Scientist: The target is ribosome-binding factor A from Ezakiella.

Target sequence: MDRRRQERINAEIKKVIAGALRDMKDPNVSSLTSVTEVSITNDLSFCDVKFSILGNNKEKNKIIETLKNAEGYFKTKIAKSISIRQVPELRIMLDDSIEYADHINSILKTLNIKHNDDNPLDEIEDYSNGEKYQNDDDFGRE

Starting nanobody, numbered sequentially: QVQLVESGGGLVQAEGSLRLSCLVSGDVDMDALMGWYRQAPGKQREFVARIITERYIKYADSVRGRFTISKDNSKKTLYLQMGSLQPEDTAVYYCRLKTYRDYWGQGTQVTVSS

Co-folded model of the target and the binder:
């Protein structure tokens, strides 16, 4: 697949996912979340989808797990909206730019806002195991 | 509340055919990601077939050409037509529907005798 077609597909998927986000019933997800980057592989097997989420790290982790659980919903929207040879597996991830995170933290500290205890990263835990479904095997990569 | 109920399993001779049905109840869009999985005794559950829309169908290699997945949105039913059945196809067959949540049926037994 040439680069121009890949870029058009990326833009179309991004538009579809953005619309699907607005249609979700959970207002915390729809109002706090934006899709920032979409990158499909050349063979259409995988599509990386990055979301920017407003909130502290605990809130971000909850929302990203909700989005991962909604993969089927996003794939259905893609299948109904875009004519492509196959619907890719979605690799849903948080857009956690260090520059944005550092900038926001600096602004909050400058304003002397008691939002959180600084950033003790040892407080951030990913407990997402046990809730995941069989991603590759279940979505018929074949 | 979404529920999936499989039916159509049973005992069949090798080279025979069966048609499995999965009735979907509750408020759900039938244009969802749906599929069939199976689990033989002592084995992990394995993918059989899935459908997103009628343009996007996939099969496991072991059933390609013998099984056909389809759905009828007006009847809220997913189907699996199984032909040329072999003893290796003996398993509990599960219907799956995935949207915001992951829904599974309780399964229907298919037994293929020699």
């Amino acid at each position: 697949m040439d680069r121009r077609r890949q870029e058009r597909i990326n833009a179309e998927i991004k538009k579809v996912i953005a619309g699907a986000l607005r249609d979700m019933k959970d207002p915390n997800v729809s109002s706090l979340t934006s899709v920032t980057e979409v990158s499909i592989t050349n063979d259409l097997s995988f599509c990386d989808v990055k979301f920017s989420i407003l909130g502290n790290n605990k809130e971000k982790n909850k929302i990203i797990e909700t989005l991962k659980n909604a993969e089927g919903y996003f794939k259905t929207k893609i299948a109904k909206s875009i004519s492509i040879r196959q619907v890719p597996e979605l690799r849903i991830m948080l857009d956690d730019s260090i520059e944005y995170a550092d900038h926001i933290n600096s602004i909050l500290k400058t304003l002397n806002i008691k939002h959180n205890d600084d950033n003790p990263l040892d407080e951030i835990e990913d407990y997402s195991n046990g809730e995941k479904y069989q991603n590759d095997d279940d979505f018929g990569r074949e | 509340q979404v529920q999936l109920v499989e039916s159509g399993g049973g005992l069949v001779q090798a080279e025979g055919s069966l048609r499995l049905s999965c009735l979907v109840s509750g408020d759900v869009d039938m244009d969802a990601l749906m599929g069939w999985y199976r689990q033989a005794p002592g084995k992990q559950r394995e993918f059989v077939a899935r459908i997103i829309t009628e343009r996007y169908i996939k099969y496991a290699d072991s059933v390609r050409g013998r099984f056909t997945i389809s759905k009828d949105n007006s009847k809220k039913t997913l189907y699996l037509q199984m032909g040329s059945l072999q003893p290796e196809d003996t398993a509990v067959y599960y219907c799956r529907l995935k949207t915001y949540r992951d829904y599974w049926g309780q399964g229907t037994q298919v037994t293929v005798s020699s």

Colleague: All structures and outcomes here are computed predictions, not measurements.

Scientist: Quick sanity check on R50P: gain, loss, or wash?

Colleague: A predicted loss, so the starting design stays. The binder's Arg50, in CDR2, hydrogen-bonds to the backbone of the target's Phe139. Proline cannot donate that bond and may distort the binder's backbone, but this variant yields no reliable pose to inspect.

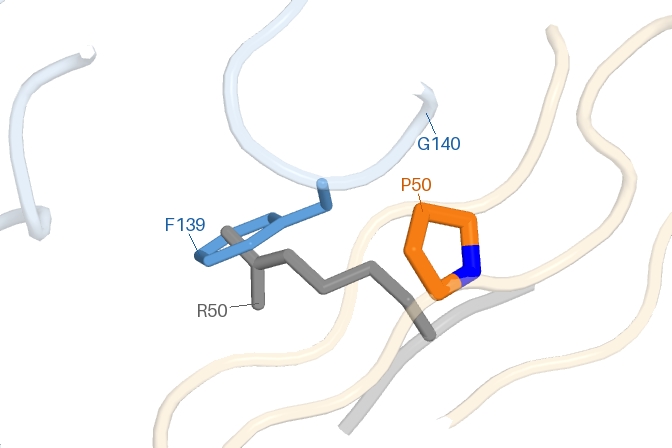
R50P near target Phe139 and Gly140, with the old side chain gray, the new one orange and target residues blue. In every panel, a dashed line is a polar contact in that particular model; the text follows the consensus of the predictions, so the two can differ.

Scientist: Is the R101G variant predicted to be the better binder?

Colleague: Yes, and it becomes the running best. Arg101 in CDR3 has no lasting contact with the target, while glycine just grazes target Asn69. The binder's Thr99 also gains a backbone-to-backbone hydrogen bond with target Tyr73, so a more flexible loop may settle closer.

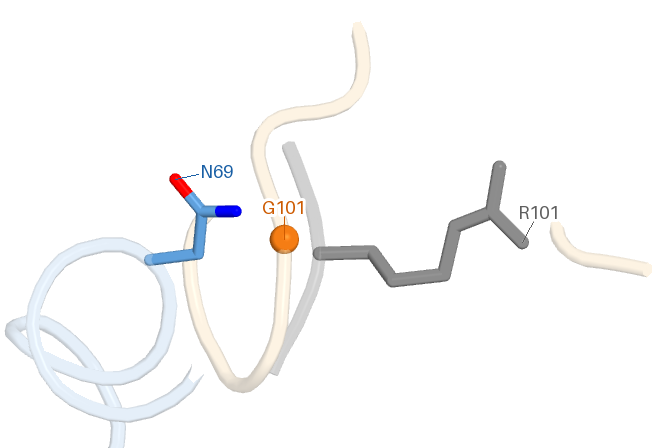
R101G beside target Asn69.

Scientist: Does G35Q+Y56T leave binding unchanged?

Colleague: No, predicted binding drops sharply. Tyr56 in CDR2 lies against target Ala79, Gln86 and Val87 and hydrogen-bonds to the backbone of Ile82 and Ile84. Threonine only skims Ala79 and Val87. In CDR1, Gln35 loses glycine's faint contact with target Phe139. The pose moves, and binder Leu33 loses its backbone hydrogen bond to target Thr76. Removing the ring is a plausible cause, though either change could contribute.

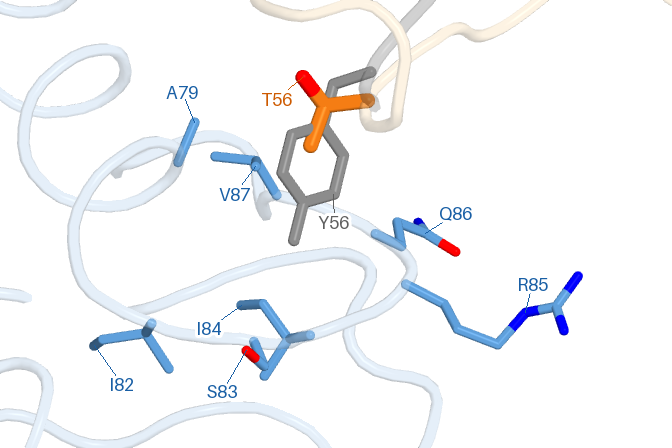
Y56T with target Ala79 and the stretch from Ile82 to Val87.

Scientist: Is T99D harmful or helpful to the complex?

Colleague: Harmful, in the prediction. This CDR3 position keeps its backbone bond to target Tyr73. Elsewhere, binder Thr53 gains contact with target Ala79, but the bond from Leu33 to target Thr76 disappears. That trade may be unfavorable, and the running best still carries only R101G.

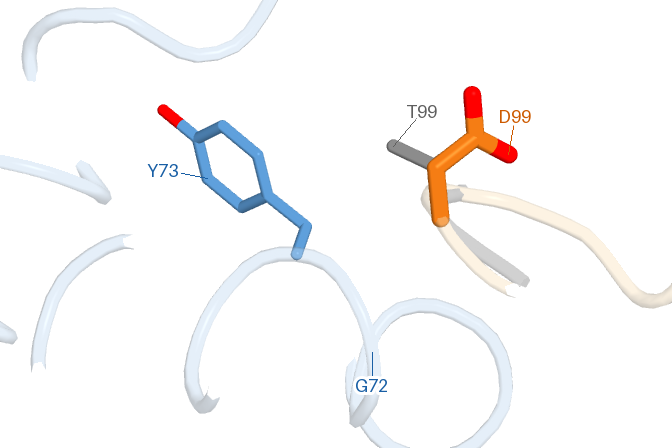
T99D next to target Gly72 and Tyr73.

Scientist: What about D31Y+K58P: gain, loss, or wash?

Colleague: A large predicted loss, with no dependable pose. Asp31 in CDR1 rests against target Lys80 and forms a salt bridge with it, which neutral tyrosine cannot do. Lys58 in CDR2 has no stable contact in the running best, but proline could strain the backbone there. The two effects cannot be separated.

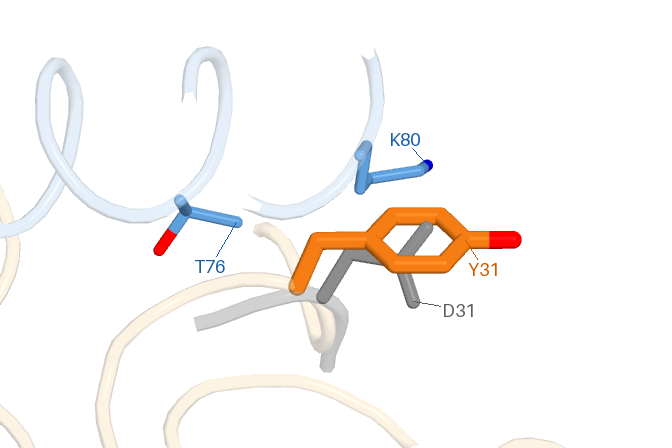
D31Y laid onto the earlier design's pose, near target Thr76 and Lys80.

Scientist: Is Y56R+T99A expected to bind better?

Colleague: No, it is predicted to be far worse, and its placement is uncertain. Arginine replaces the ring that covers target Ala79, Gln86 and Val87 with a flexible, charged chain, probably a poor match for that partly nonpolar patch. Alanine at 99 could in principle keep the backbone bond to target Tyr73, but its own effect is unknown.

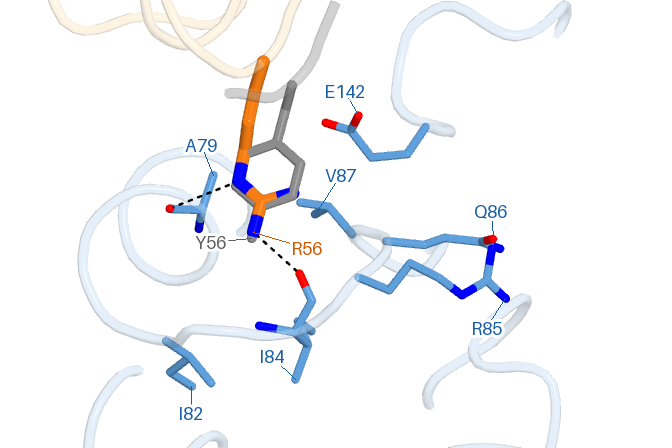
Y56R with target Ala79, Ile82, Ile84, Gln86 and Val87.

Scientist: Does Y56F leave binding where it is?

Colleague: No, predicted binding goes down. Phenylalanine keeps the contacts with target Ala79, Gln86 and Val87, but loses the hydrogen bonds to the backbone of Ile82 and Ile84. Only the hydroxyl is removed, so this suggests that the target loop rewards a polar tip on the ring.

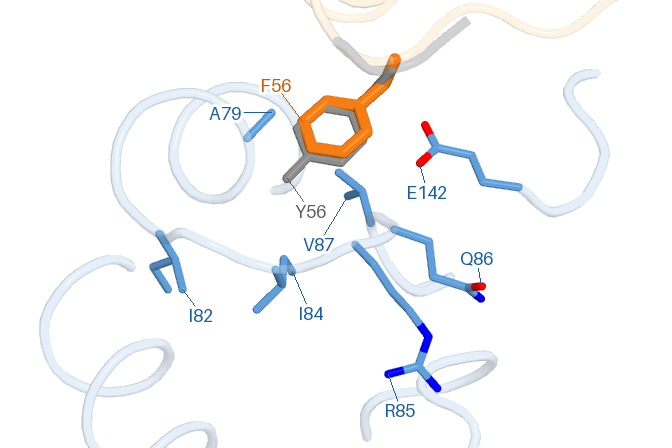
Y56F among target Ala79, Ile82, Ile84, Gln86 and Val87.

Scientist: Does R50G help or harm the complex?

Colleague: It is predicted to harm it badly. In the running best, Arg50 leans against target Phe139, which glycine hardly reaches, and the bond from Leu33 to target Thr76 goes too. Since proline also fares worse, the long, charged side chain itself seems to matter.

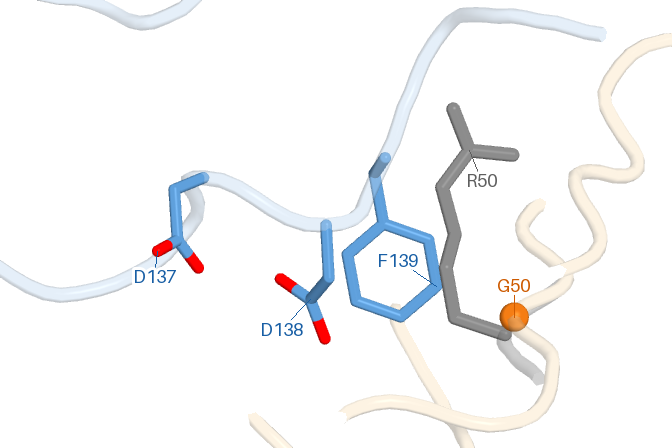
R50G near target Asp137, Asp138 and Phe139.

Scientist: Gain, loss, or wash for T99S+Y100K?

Colleague: A heavy predicted loss. Tyr100 in CDR3 sits against target Met24 and Tyr73, beside the backbone bond from Thr99 to Tyr73. Serine is a modest substitution, whereas lysine brings charge to a largely hydrophobic contact. That makes lysine the likelier culprit, but no trustworthy pose emerges to show it.

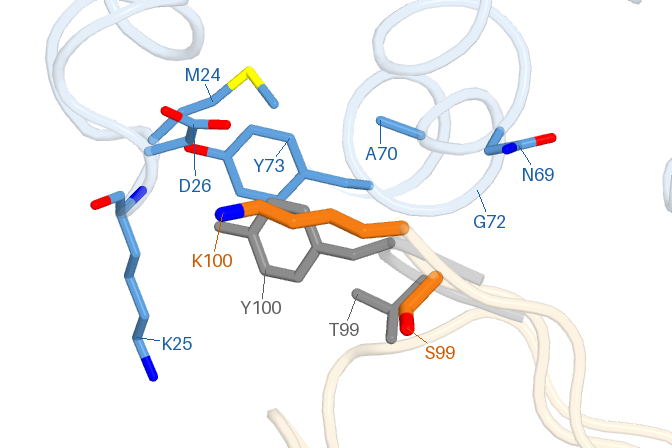
T99S+Y100K laid onto the earlier design's pose, near target Met24, Gly72 and Tyr73.

Scientist: Is K98N+T99D predicted to be the better binder?

Colleague: Yes, and both changes join the running best. Lys98 in CDR3 has a salt bridge with target Glu71 and contact with Phe139. Asparagine instead nestles against Gly72 and hydrogen-bonds to the backbone of Asn69 and Gly72. Asp99 gives up the backbone bond to target Tyr73, only brushing it, Asn69 and Ala70. Binder Ile52 trades target Ala79 for Lys75, and Leu33 loses its bond to Thr76.

T99D alone is unfavorable, so the gain appears to need Asn98, either by itself or in combination. A short amide plausibly suits the helix backbone left accessible around a glycine.

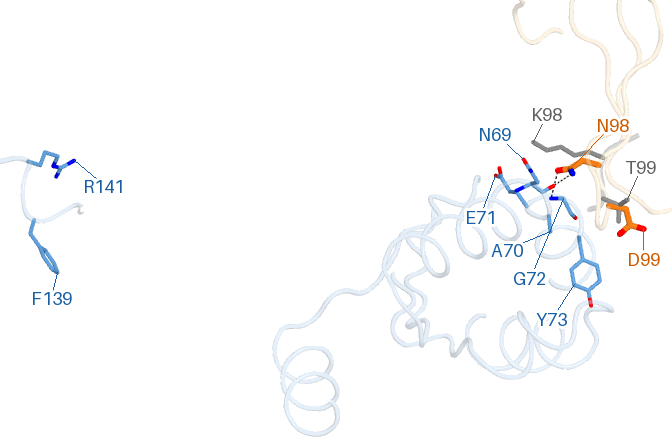
K98N+T99D with target Asn69 through Tyr73 and Phe139.

Scientist: Does A32V leave binding unchanged?

Colleague: Yes, predicted binding is about the same, and the change is not kept. Either residue at this CDR1 position makes only glancing contact with target Thr76, so the added bulk seems to buy little. Binder Asp29 loses a salt bridge to target Lys80, with no clear net cost.

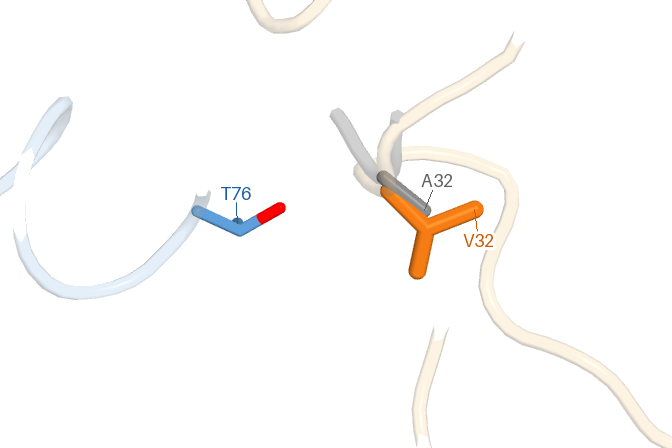
A32V beside target Thr76.

Scientist: Is M34L+Y100V harmful or helpful?

Colleague: Helpful, by the prediction, and this is the new running best. Neither methionine nor leucine at 34, in CDR1, makes a consistent target contact. Val100 keeps tyrosine's contact with target Tyr73 but lets go of Met24. These contacts don't explain the gain. Valine may fit more easily, or leucine may support the loop from within.

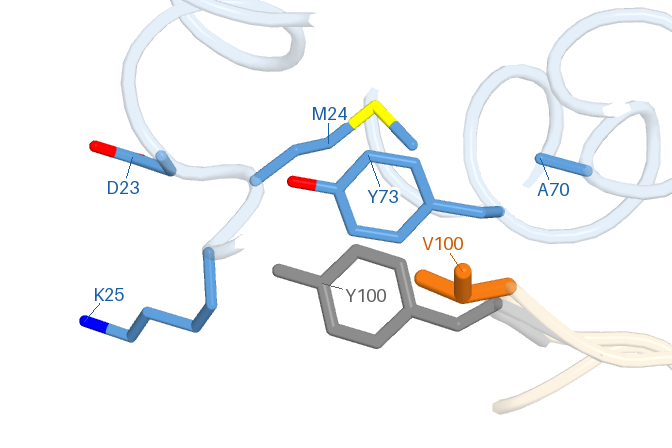
Y100V near target Met24, Ala70 and Tyr73.

Scientist: A quick check on T53S+D99E: gain, loss, or wash?

Colleague: A predicted loss. Thr53 in CDR2 presses against target Lys80, and serine, one methyl group smaller, keeps only a light touch. Glu99 recovers the backbone bond to target Tyr73 in place of aspartate's slight contacts. The thinner contact at Lys80 might explain the result, though neither change is isolated.

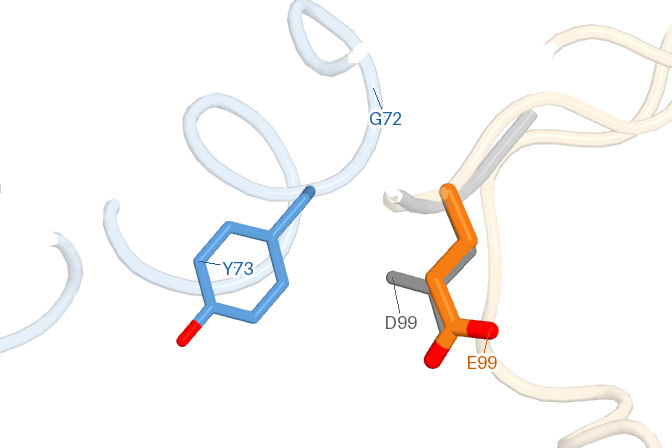
D99E next to target Gly72 and Tyr73.

Scientist: Is T53I predicted to bind better?

Colleague: No, it comes out comparable, so threonine stays. Isoleucine holds the contact with target Lys80 and adds Ala79. The position appears to accept a larger branched side chain without rewarding the extra surface.

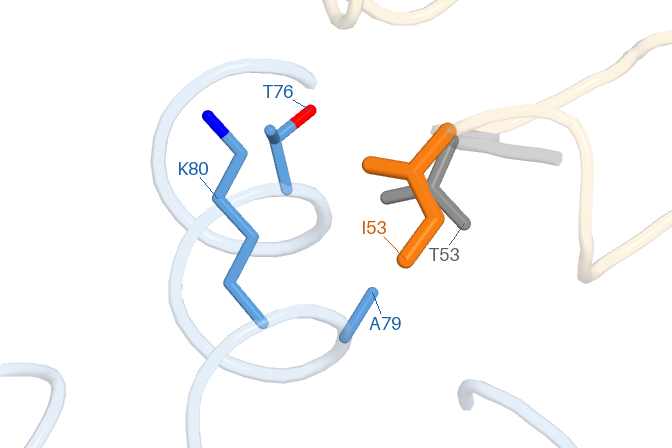
T53I with target Thr76, Ala79 and Lys80.

Scientist: Is binding unchanged with D99S+V100Y?

Colleague: No, it is predicted to fall. Tyr100 regains target Met24 alongside Tyr73, and Ser99, much like aspartate, only skirts the target from Asn69 to Tyr73. Binder Asp29 loses its salt bridge to target Lys80, although that also happens with A32V at no clear cost. The result fits a preference for Val100, Asp99 or both.

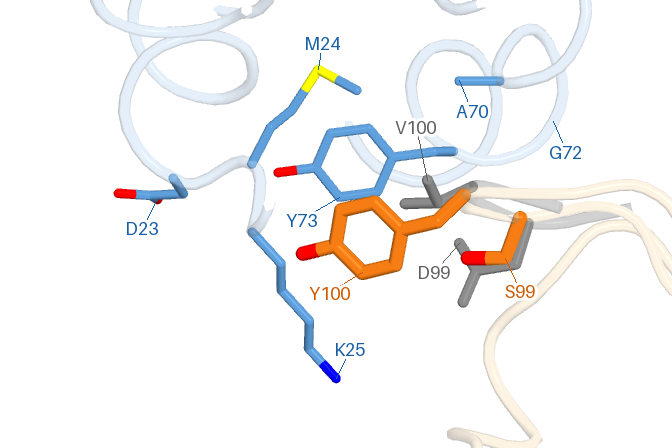
D99S+V100Y near target Met24, Ala70, Gly72 and Tyr73.

Scientist: Does Y56N+I57T harm or help the complex?

Colleague: The predicted effect is harmful. Asparagine only grazes target Ala79 and Val87, losing tyrosine's close fit there, its contact with Gln86 and its bond to the Ile84 backbone. Neighboring position 57 has no persistent contact either way. Binder Arg50 gains a hydrogen bond to the backbone of target Val87, apparently too little to compensate. Asparagine is probably too short to stand in for the ring.

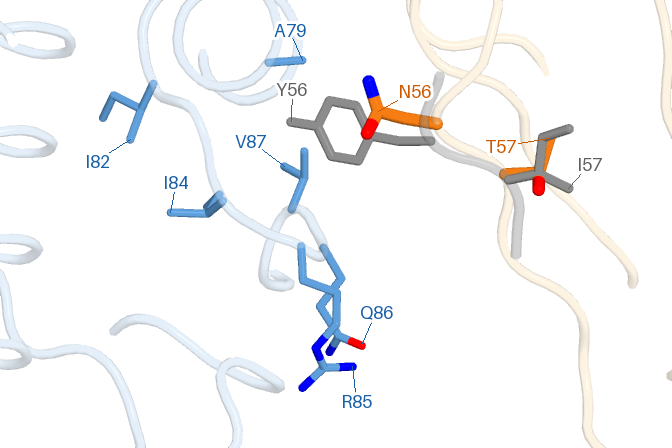
Y56N+I57T with target Ala79 and Ile84 through Val87.

Scientist: Which design is best overall?

Colleague: The one carrying M34L+K98N+T99D+Y100V+R101G. It has a confidently modelled interface and is predicted to bind far better than the start.

Its sequence is: QVQLVESGGGLVQAEGSLRLSCLVSGDVDMDALLGWYRQAPGKQREFVARIITERYIKYADSVRGRFTISKDNSKKTLYLQMGSLQPEDTAVYYCRLNDVGDYWGQGTQVTVSS

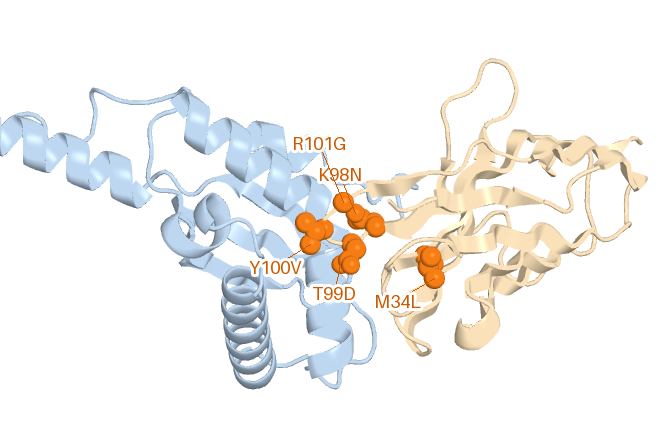
The whole final complex, with the target pale blue, the binder pale orange and side chains that differ from the start as orange spheres.

Scientist: So what does this target want from a binder?

Colleague: The predictions favor covering its helical stretch from Asn69 to Lys80 and the loop beyond. The clearest preference is for binder Tyr56, with its ring against target Ala79, Gln86 and Val87 and its hydroxyl able to reach the loop backbone. Arg50 is also worth keeping. In the final model it and Lys58 form salt bridges with target Glu89, although Arg50 also lies near the like-charged Lys75.

Target Lys80 is met by the acidic Asp29 and Asp31 and by a branched side chain at 53. The binder's Leu33 and Ile52 supply hydrophobic contact along the helix. In CDR3, the favored combination is a short amide at 98 for the backbone of target Asn69 and Gly72, aspartate at 99, a compact hydrophobe at 100 against target Tyr73, and glycine at 101.

The predictions argue against replacing Tyr56 or putting glycine or proline at 50. More tentatively, since these changes come in pairs, avoid lysine at 100, proline at 58 and losing the acid at 31.